# Mutating a minibinder against a Streptomyces DUF6221 family protein

## The starting design

The starting design is a 94-residue minibinder that lays its fourth and fifth helices across a mostly helical face of a DUF6221 family protein from Streptomyces. All structures and binding effects described here are predicted by computation, and none is measured.

Target sequence: MDDAELTSRVVAASGPQAVDDLITFMRKRIAEDRRMIDSVDCPVTTGPQHQIGIGGGTTALVPLGRFSAHLNAVERLVIKYEVAMEMAATAQDLDLQITRQRAATAYMDAIKLHALEYATHPDYKENWRP

Starting binder sequence: GFMTIDANYPEQLGDDPEAYADEIIDSADNEDEAREVLQQLLDIYQSYAEKGESILSEKEAKFVARLLSHAEKKYPAVQDIATEILEIALPLIR

This is the structural model for those sequences.
């Protein structure tokens, strides 16, 4: 292991990236669900619900349009959180930092509620549970 | 002069919206010029909010976040207008 790789692992374990493990998890789960939707070989006009796999060999009937809109909405929460965190992290005075952190916390709380949709996934961490 | 922002700015972001944001703020020589650029963006987003028609892409969200944070670092007094922009921009992210 060279010095650059060791440094990167230490930064990841001790910095903002470690705090954002939930965000990485959520983006990955959303991407997987989008790929699942894209893989359905059935015209949307032939039915309002489609059978898709939801893990563990289980299938479900899903209105794909509504599910896609749901994934878009959760992704927007992630983007809002990331913007709010950038502004909080770079705020030039304490009062402003606190105000912006409250907004970021509100978005993170909403993201944690949506993360429950994936609570049976083996990579889900119980410390994310609201 | 310094670089400005108009309603066509989304087409100008390219592949690296954060680098473009840095370039804009770096072109300003003083607080007044940076504030004028932020006022231009505020005017655009106020128009979006009034019309309810425009929604910020992820690329635009990265641009505004970096533009505001870089401007506040370089010219701390602009935090008042930067906060106004942020309060309008967050609801516009879809």
């Amino acid at each position: 292991m060279d010095d650059a790789e060791l440094t990167s692992r230490v930064v990841a374990a001790s910095g903002p990236q470690a705090v954002d493990d939930l965000i990485t998890f959520m983006r990955k789960r959303i991407a997987e669900d989008r790929r699942m939707i894209d893989s359905v070989d059935c015209p949307v006009t032939t039915g309002p619900q489609h059978q898709i796999g939801i893990g563990g060999g289980t299938t479900a009937l899903v209105p794909l349009g509504r599910f896609s809109a749901h994934l878009n909405a959760v992704e927007r929460l992630v983007i809002k959180y990331e913007v709010a965190m950038e502004m909080a992290a770079t705020a030039q005075d304490l009062d402003l930092q606190i105000t912006r952190q409250r907004a970021a916390t509100a978005y993170m709380d909403a993201i944690k509620l949506h993360a429950l949709e994936y609570a049976t996934h083996p990579d889900y961490k119980e410390n994310w549970r609201p | 002069g310094f670089m400005t922002i108009d309603a066509n700015y989304p087409e100008q972001l390219g592949d690296d919206p954060e680098a473009y944001a840095d370039e804009i703020i770096d072109s300003a020589d003083n607080e007044d010029e940076a504030r004028e650029v932020l006022q231009q963006l505020l005017d655009i987003y106020q128009s979006y909010a009034e019309k309810g028609e425009s929604i910020l892409s992820e690329k635009e969200a990265k641009f505004v976040a970096r533009l505001l944070s870089h401007a506040e670092k370089k010219y701390p007094a602009v935090q008042d207008i930067a906060t106004e922009i942020l309060e309008i921009a967050l609801p516009l992210i879809r």

Binder residues A65, L68, L86, L90 and I93 cover a largely nonpolar strip formed by target I79, V83 and M87. Around it, binder E58 and E72 form salt bridges with target R27 and R100, while binder S69, Q79 and T83 hydrogen-bond to target E86, D93 and R100, respectively.

Mutations always refer to the binder. Each variant is built from, and compared with, the best design so far, called the template.

## Q79L

The Q79L variant shows much poorer predicted binding. Binder Q79, in helix 5, hydrogen-bonds to target D93 and rests against target L96. Leucine could keep the nonpolar contact but offers nothing to the aspartate, which may matter at this partly polar site. The variant has no reliable pose with which to check this.

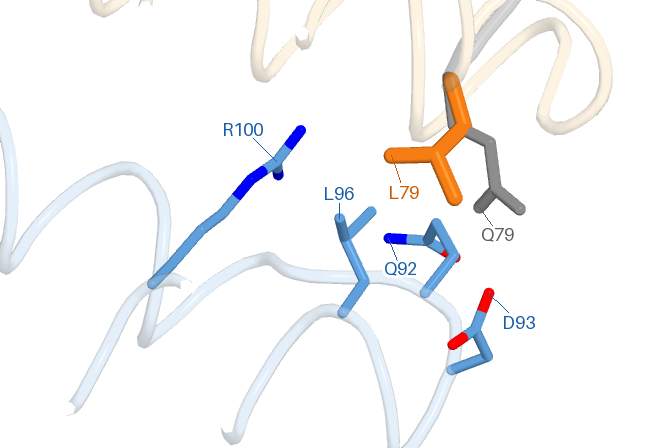
Q79L, overlaid on the earlier pose near target Q92, D93, L96 and R100, with the old side chain gray, the new one orange and target residues blue. In every panel, a dashed line is a polar contact in that particular model; the text goes by what most predictions agree on, which may be fewer bonds.

## E72I and P91K

With E72I and P91K, the modelled complex weakens sharply. Isoleucine removes the helix 4 charge that pairs with target R100, and lysine puts a positive charge where proline grazes target K80. Either could be costly, and the binder is no longer placed with confidence.

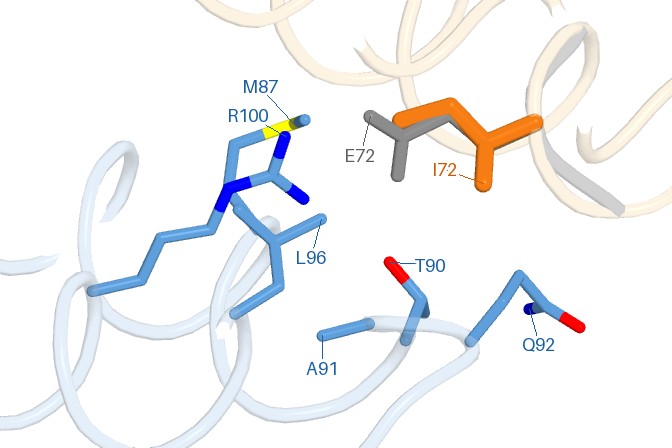
E72I, overlaid on the earlier pose near target M87, L96 and R100.

## R94P

The predicted effect of R94P is strongly unfavorable. The binder's last residue makes only marginal contact with target R76, so contacts do little to explain why the pose becomes uncertain. Proline may restrict the backbone beside binder I93, which sits against the target.

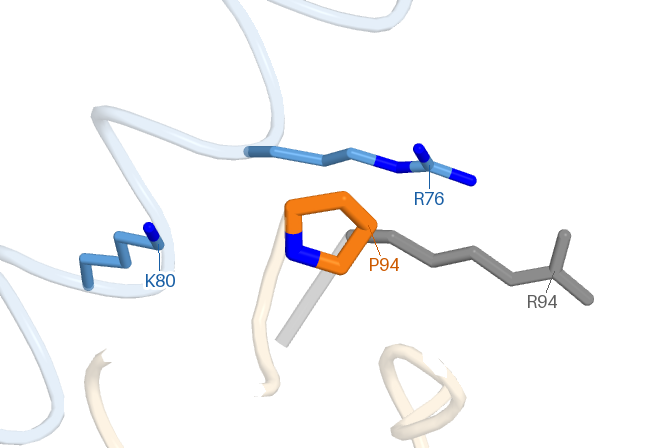
R94P with target R76 and K80.

## S69R and L86F

For S69R with L86F, the result is a steep decline in predicted binding. Binder S69 hydrogen-bonds to target E86 and lies against target T90, while binder L86 meets target M87. Both replacements are bulkier and may crowd the interface, although no dependable pose is available to show it.

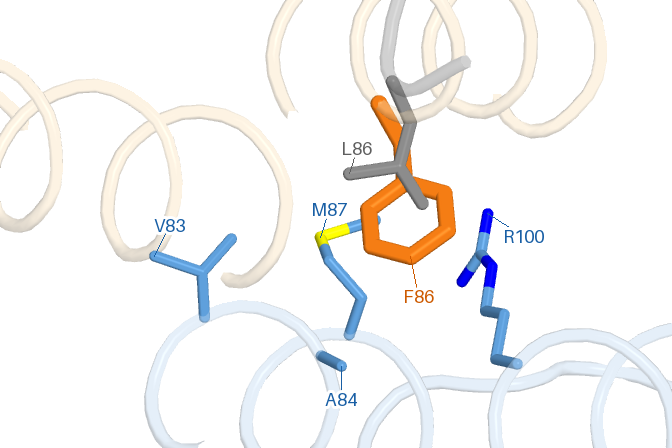
L86F with target V83, A84, M87 and R100.

## E18K

After E18K, the binder is expected to gain affinity over the template. In helix 2, E18 has no stable target contact, whereas K18 forms a salt bridge with target E86. Turning a negative charge positive near this glutamate plausibly explains the gain. Binder Q79 loses its hydrogen bond to target D93, so that bond is evidently dispensable here. This variant becomes the template.

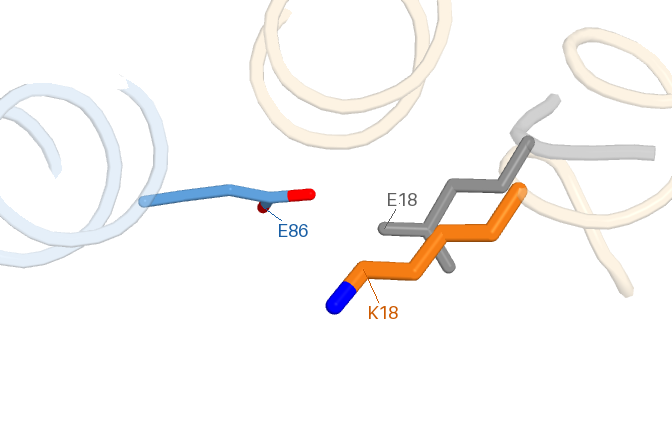
E18K with target E86.

## S54F and I85V

The net result of S54F and I85V is poorer predicted binding. Neither loop position 54 nor helix 5 position 85 engages the target steadily, before or after mutation. The contacts do not explain the loss, which might arise within the binder's own fold.

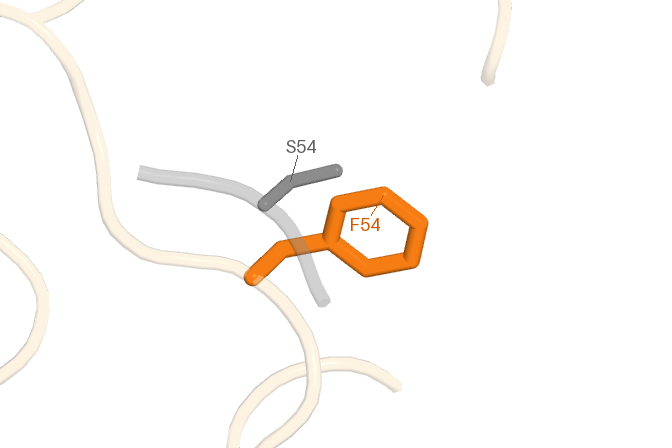
S54F, with no target residue close enough to draw.

## I55D and K73S

The variant with I55D and K73S shows essentially unchanged predicted binding. Loop position 55 stays out of steady contact, and position 73 in helix 4 only brushes target Q92 as either lysine or serine. Among backbone hydrogen bonds, binder L90 gains one to target K80 and binder R94 loses one to target R76. The template is retained.

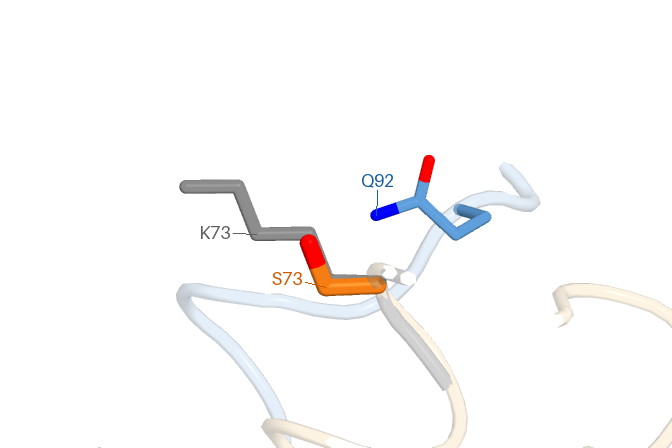
K73S with target Q92.

## K73S

Owing to K73S alone, the computed complex weakens greatly. Serine still brushes target Q92, and binder L90 again gains its backbone bond to target K80, so the contacts give no reason for the drop. Comparison with the preceding variant suggests that I55D offsets a penalty from K73S.

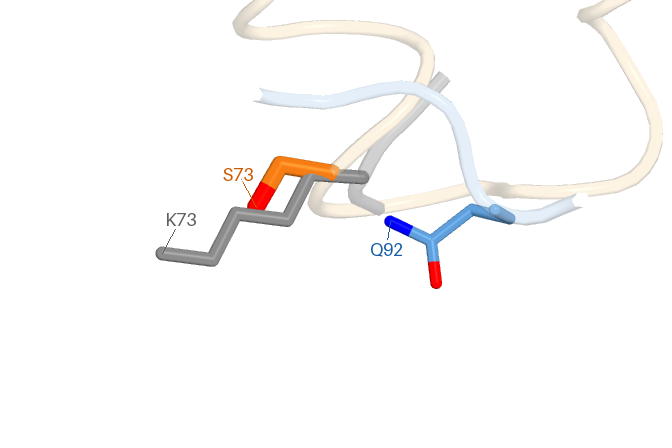
K73S as a single mutation, with target Q92.

## D22E and I55D

The predicted effect of D22E with I55D is favorable. Neither position, in helix 2 and a loop respectively, has a stable target contact before or after, but binder R66 now forms a salt bridge with target E86. The benefit therefore appears indirect. It agrees with the earlier hint about I55D, although neither mutation is tested alone. Both join E18K in the template.

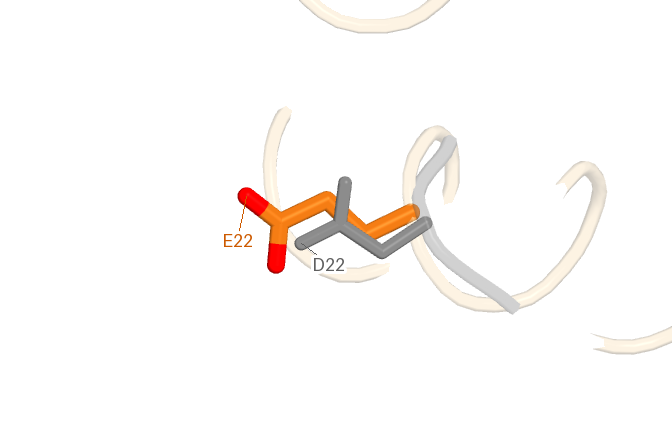
D22E, with no target residue close enough to draw.

## E72Q and I93L

For E72Q with I93L, predicted binding deteriorates severely, and no trustworthy pose emerges. Glutamine keeps the approximate shape of E72 but lacks the charge that pairs with target R100. Leucine alters the branching of a side chain that fits against target I79 and K80. Both mutations look conservative, and their effects cannot be separated.

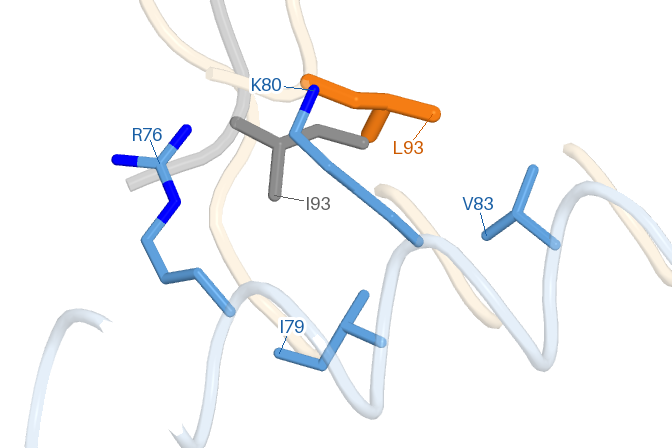
I93L with target R76, I79, K80 and V83.

## A65K and I93Q

After A65K and I93Q, the binder is expected to lose much of the template's affinity. Binder A65 sits against target V83, whereas K65 reaches target E86 and forms a salt bridge. The polar Q93 gives up the isoleucine's contacts with target I79 and K80. The pose shifts, and binder E58 loses both target R27 and I79. New contacts, including a hydrogen bond from binder Q79 to target R100, apparently cannot compensate.

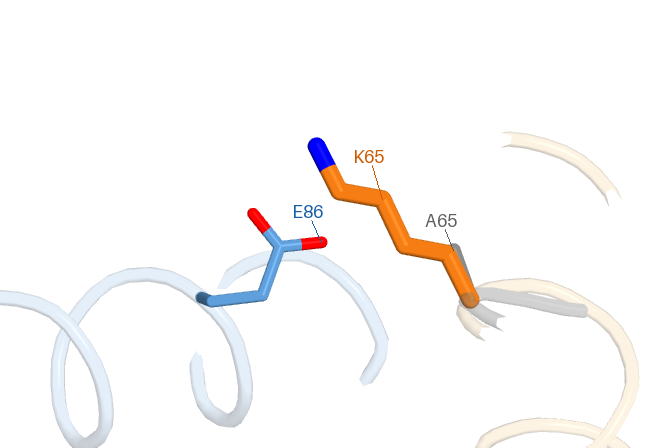
A65K with target E86, the old binder overlaid on the new pose.

## E58P and E72R

The net result of E58P and E72R is far poorer predicted binding, with no credible placement of the binder. Both helix 4 glutamates that pair with target arginines are gone. Proline may also disturb the local backbone, and R72 would bring a like charge toward target R100.

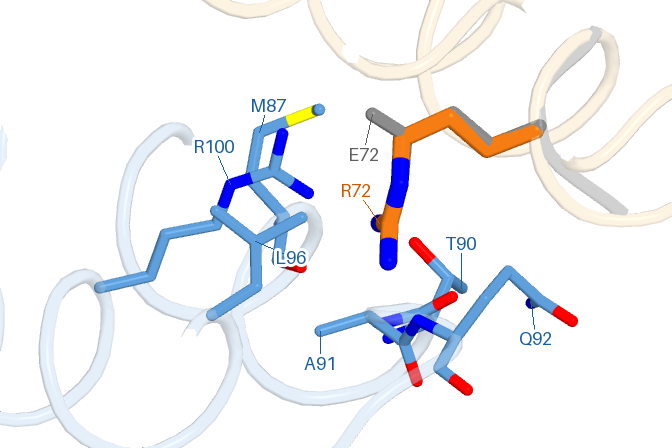
E72R, overlaid on the earlier pose near target M87, L96 and R100.

## A65Q and L90Y

The variant with A65Q and L90Y shows much weaker predicted binding. Binder A65 and L90 both contact target V83, and L90 also lies along target K80. Larger side chains at these positions may hold the helices off the target, but the pose is too uncertain to confirm this.

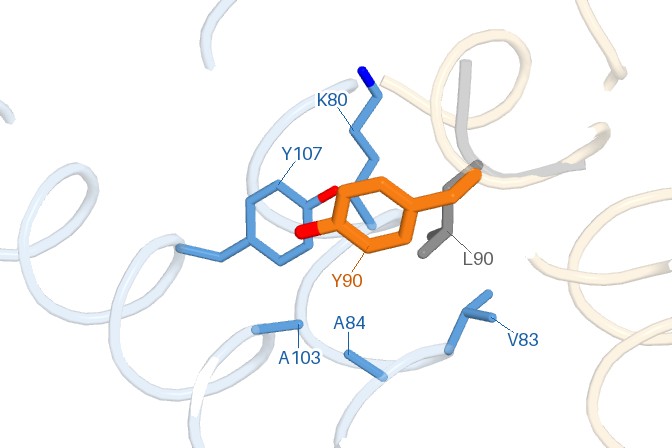
L90Y, overlaid on the earlier pose near target K80, V83 and Y107.

## L90D and P91Y

Owing to L90D and P91Y together, the modelled complex strengthens. In helix 5, D90 exchanges the leucine's packing against target K80 and V83 for a salt bridge with K80, a backbone hydrogen bond to the same residue and a hydrogen bond to target Y107. Y91, like the proline before it, only skims K80. The contacts suggest that a small acid suits this polar edge of the strip, although a contribution from Y91 cannot be excluded. Both mutations enter the template.

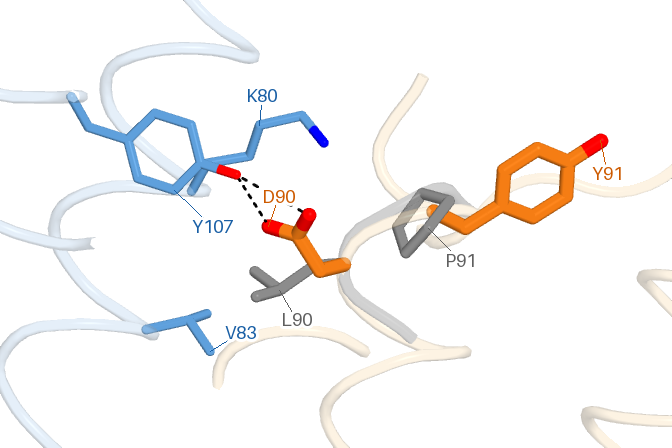
L90D and P91Y with target K80, V83 and Y107.

## P76S and Q79E

The predicted effect of P76S with Q79E is unfavorable. Binder P76, in helix 5, rests on target Q92, and serine loses that contact. E79 keeps the glutamine's contact with target L96, adds one with Q92 and hydrogen-bonds to the target backbone at Q92 and D93. Losing the proline, or placing an acid near target D93, may outweigh these additions.

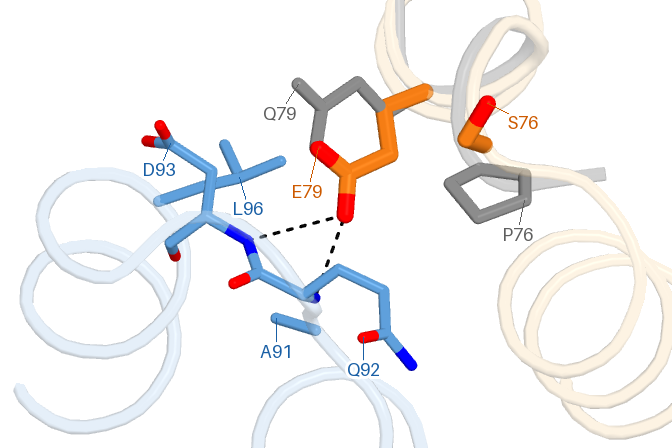
Q79E and P76S with target A91, Q92, D93 and L96.

## A61Q and R66D

For A61Q with R66D, predicted binding falls steeply and the pose becomes unreliable. Binder A61, in helix 4, lies just within reach of target I79 and V83, where glutamine may not fit. R66D replaces the salt bridge to target E86 with a probable repulsion.

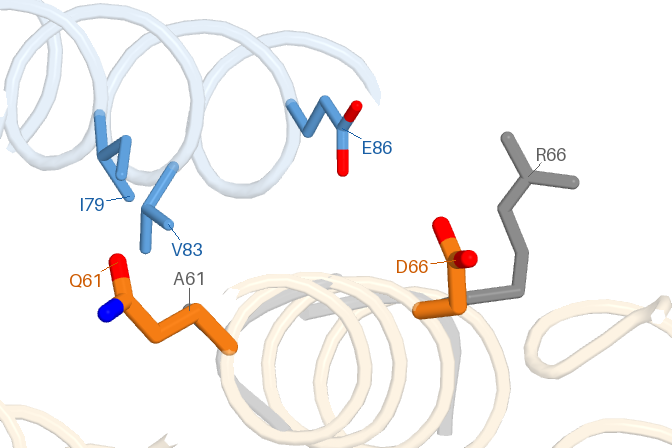
A61Q and R66D with target I79, V83 and E86.

## A65Y and E72D

After A65Y and E72D, the expected affinity is far below the template's, and the binder has no well-defined position. Tyrosine adds a large ring where alanine fits against target V83 and E86. Aspartate keeps the charge of E72 but may be too short to reach target R100.

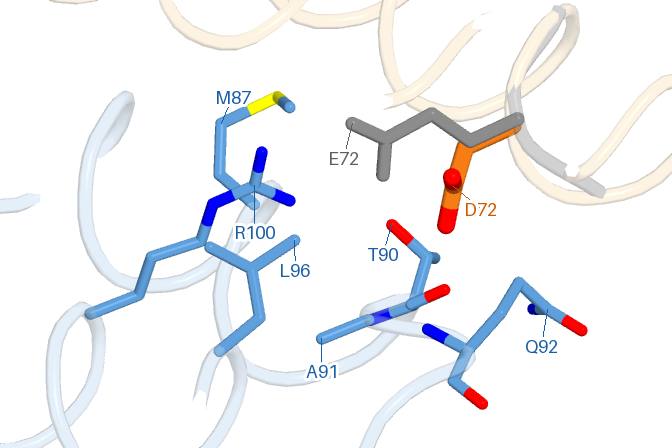
E72D, overlaid on the earlier pose near target M87, L96 and R100.

## E58R and T83L

The net result of E58R and T83L is much poorer predicted binding. Binder E58 pairs with target R27 despite lying near the acidic target E75 and E82. R58 keeps the contact with target I79 and pairs with E82, but now presses against the like charge of R27. L83 loses the threonine's hydrogen bond to target R100 and hardly reaches L96 or R100. Binder P76 and L86 also lose contact with target Q92 and R100, respectively, suggesting that helix 5 is less well seated.

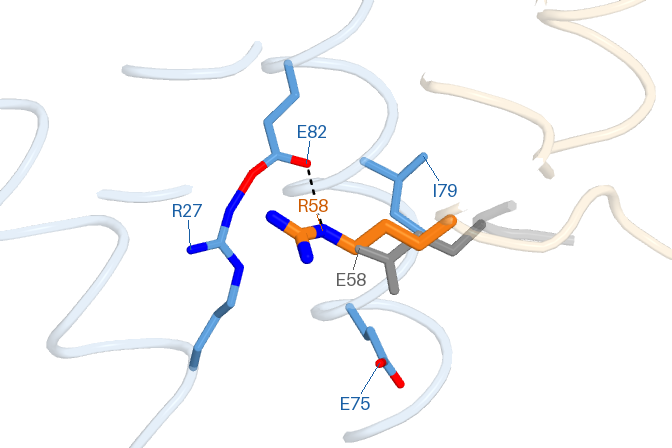
E58R with target R27, E75, I79 and E82.

## E58D and A65V

The variant with E58D and A65V shows poorer predicted binding. The shorter D58 loses the salt bridge to target R27 and retains only a faint contact with target I79. V65 keeps the alanine's contacts with target V83 and E86 and adds M87, while binder K18 regains a salt bridge to E86 that the template lacks. The lost reach at position 58 is a plausible cause, though valine may also contribute.

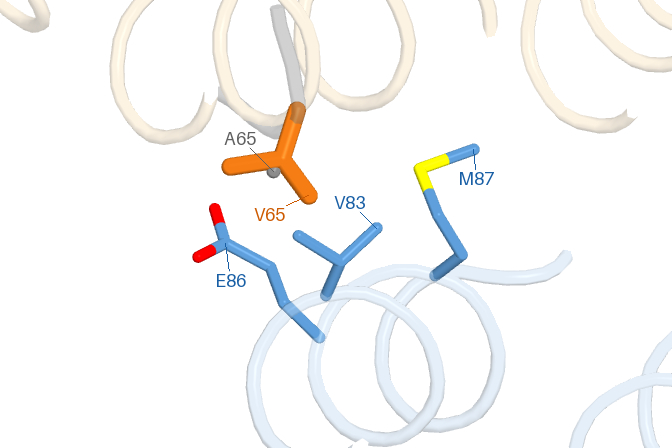
A65V with target V83, E86 and M87.

## The final design

The best design overall carries E18K, D22E, I55D, L90D and P91Y. Its predicted binding is far better than that of the starting design, and its interface is modelled with confidence.

Final binder sequence: GFMTIDANYPEQLGDDPKAYAEEIIDSADNEDEAREVLQQLLDIYQSYAEKGESDLSEKEAKFVARLLSHAEKKYPAVQDIATEILEIADYLIR

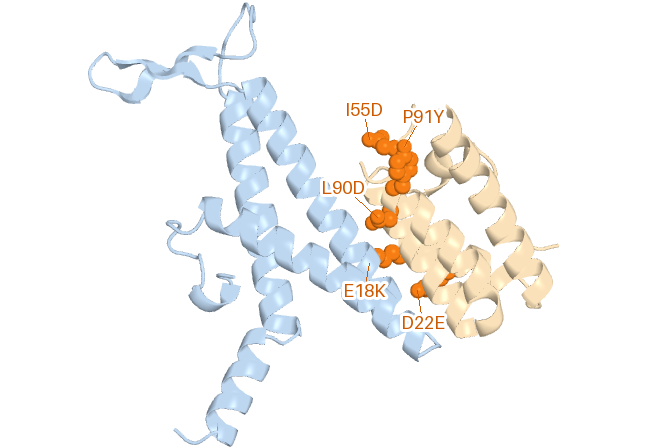
The final complex, with the target pale blue, the binder pale orange and the side chains that differ from the start as orange spheres.

## What the predictions favor

The predictions favor a close-fitting nonpolar center, with binder A65, L68, L86 and I93 covering target I79, V83 and M87. Every variant that enlarges A65 or replaces I93 fares worse, although each also carries a second mutation.

Around this center, they favor charges that complement the target. Glutamates at binder positions 58 and 72 reach target R27 and R100, and no variant that shortens, neutralizes or reverses either matches its template. Aspartate at binder position 90 suits target K80 and Y107. Target E86 favors nearby positive charge, from binder R66 or, in some models, K18. Small hydroxyl side chains at binder positions 69 and 83 supply hydrogen bonds to target E86 and R100, while binder P76 and Q79 rest on target Q92 and L96.

The clearest mutations to avoid are Q79L, R94P and K73S, each predicted to be very damaging on its own. Added bulk in the center and like charges facing target R27, E86 or R100 also appear unfavorable. Positions without steady contact can still shift predicted binding in either direction, and a new salt bridge or hydrogen bond is no assurance of a gain when established contacts are lost.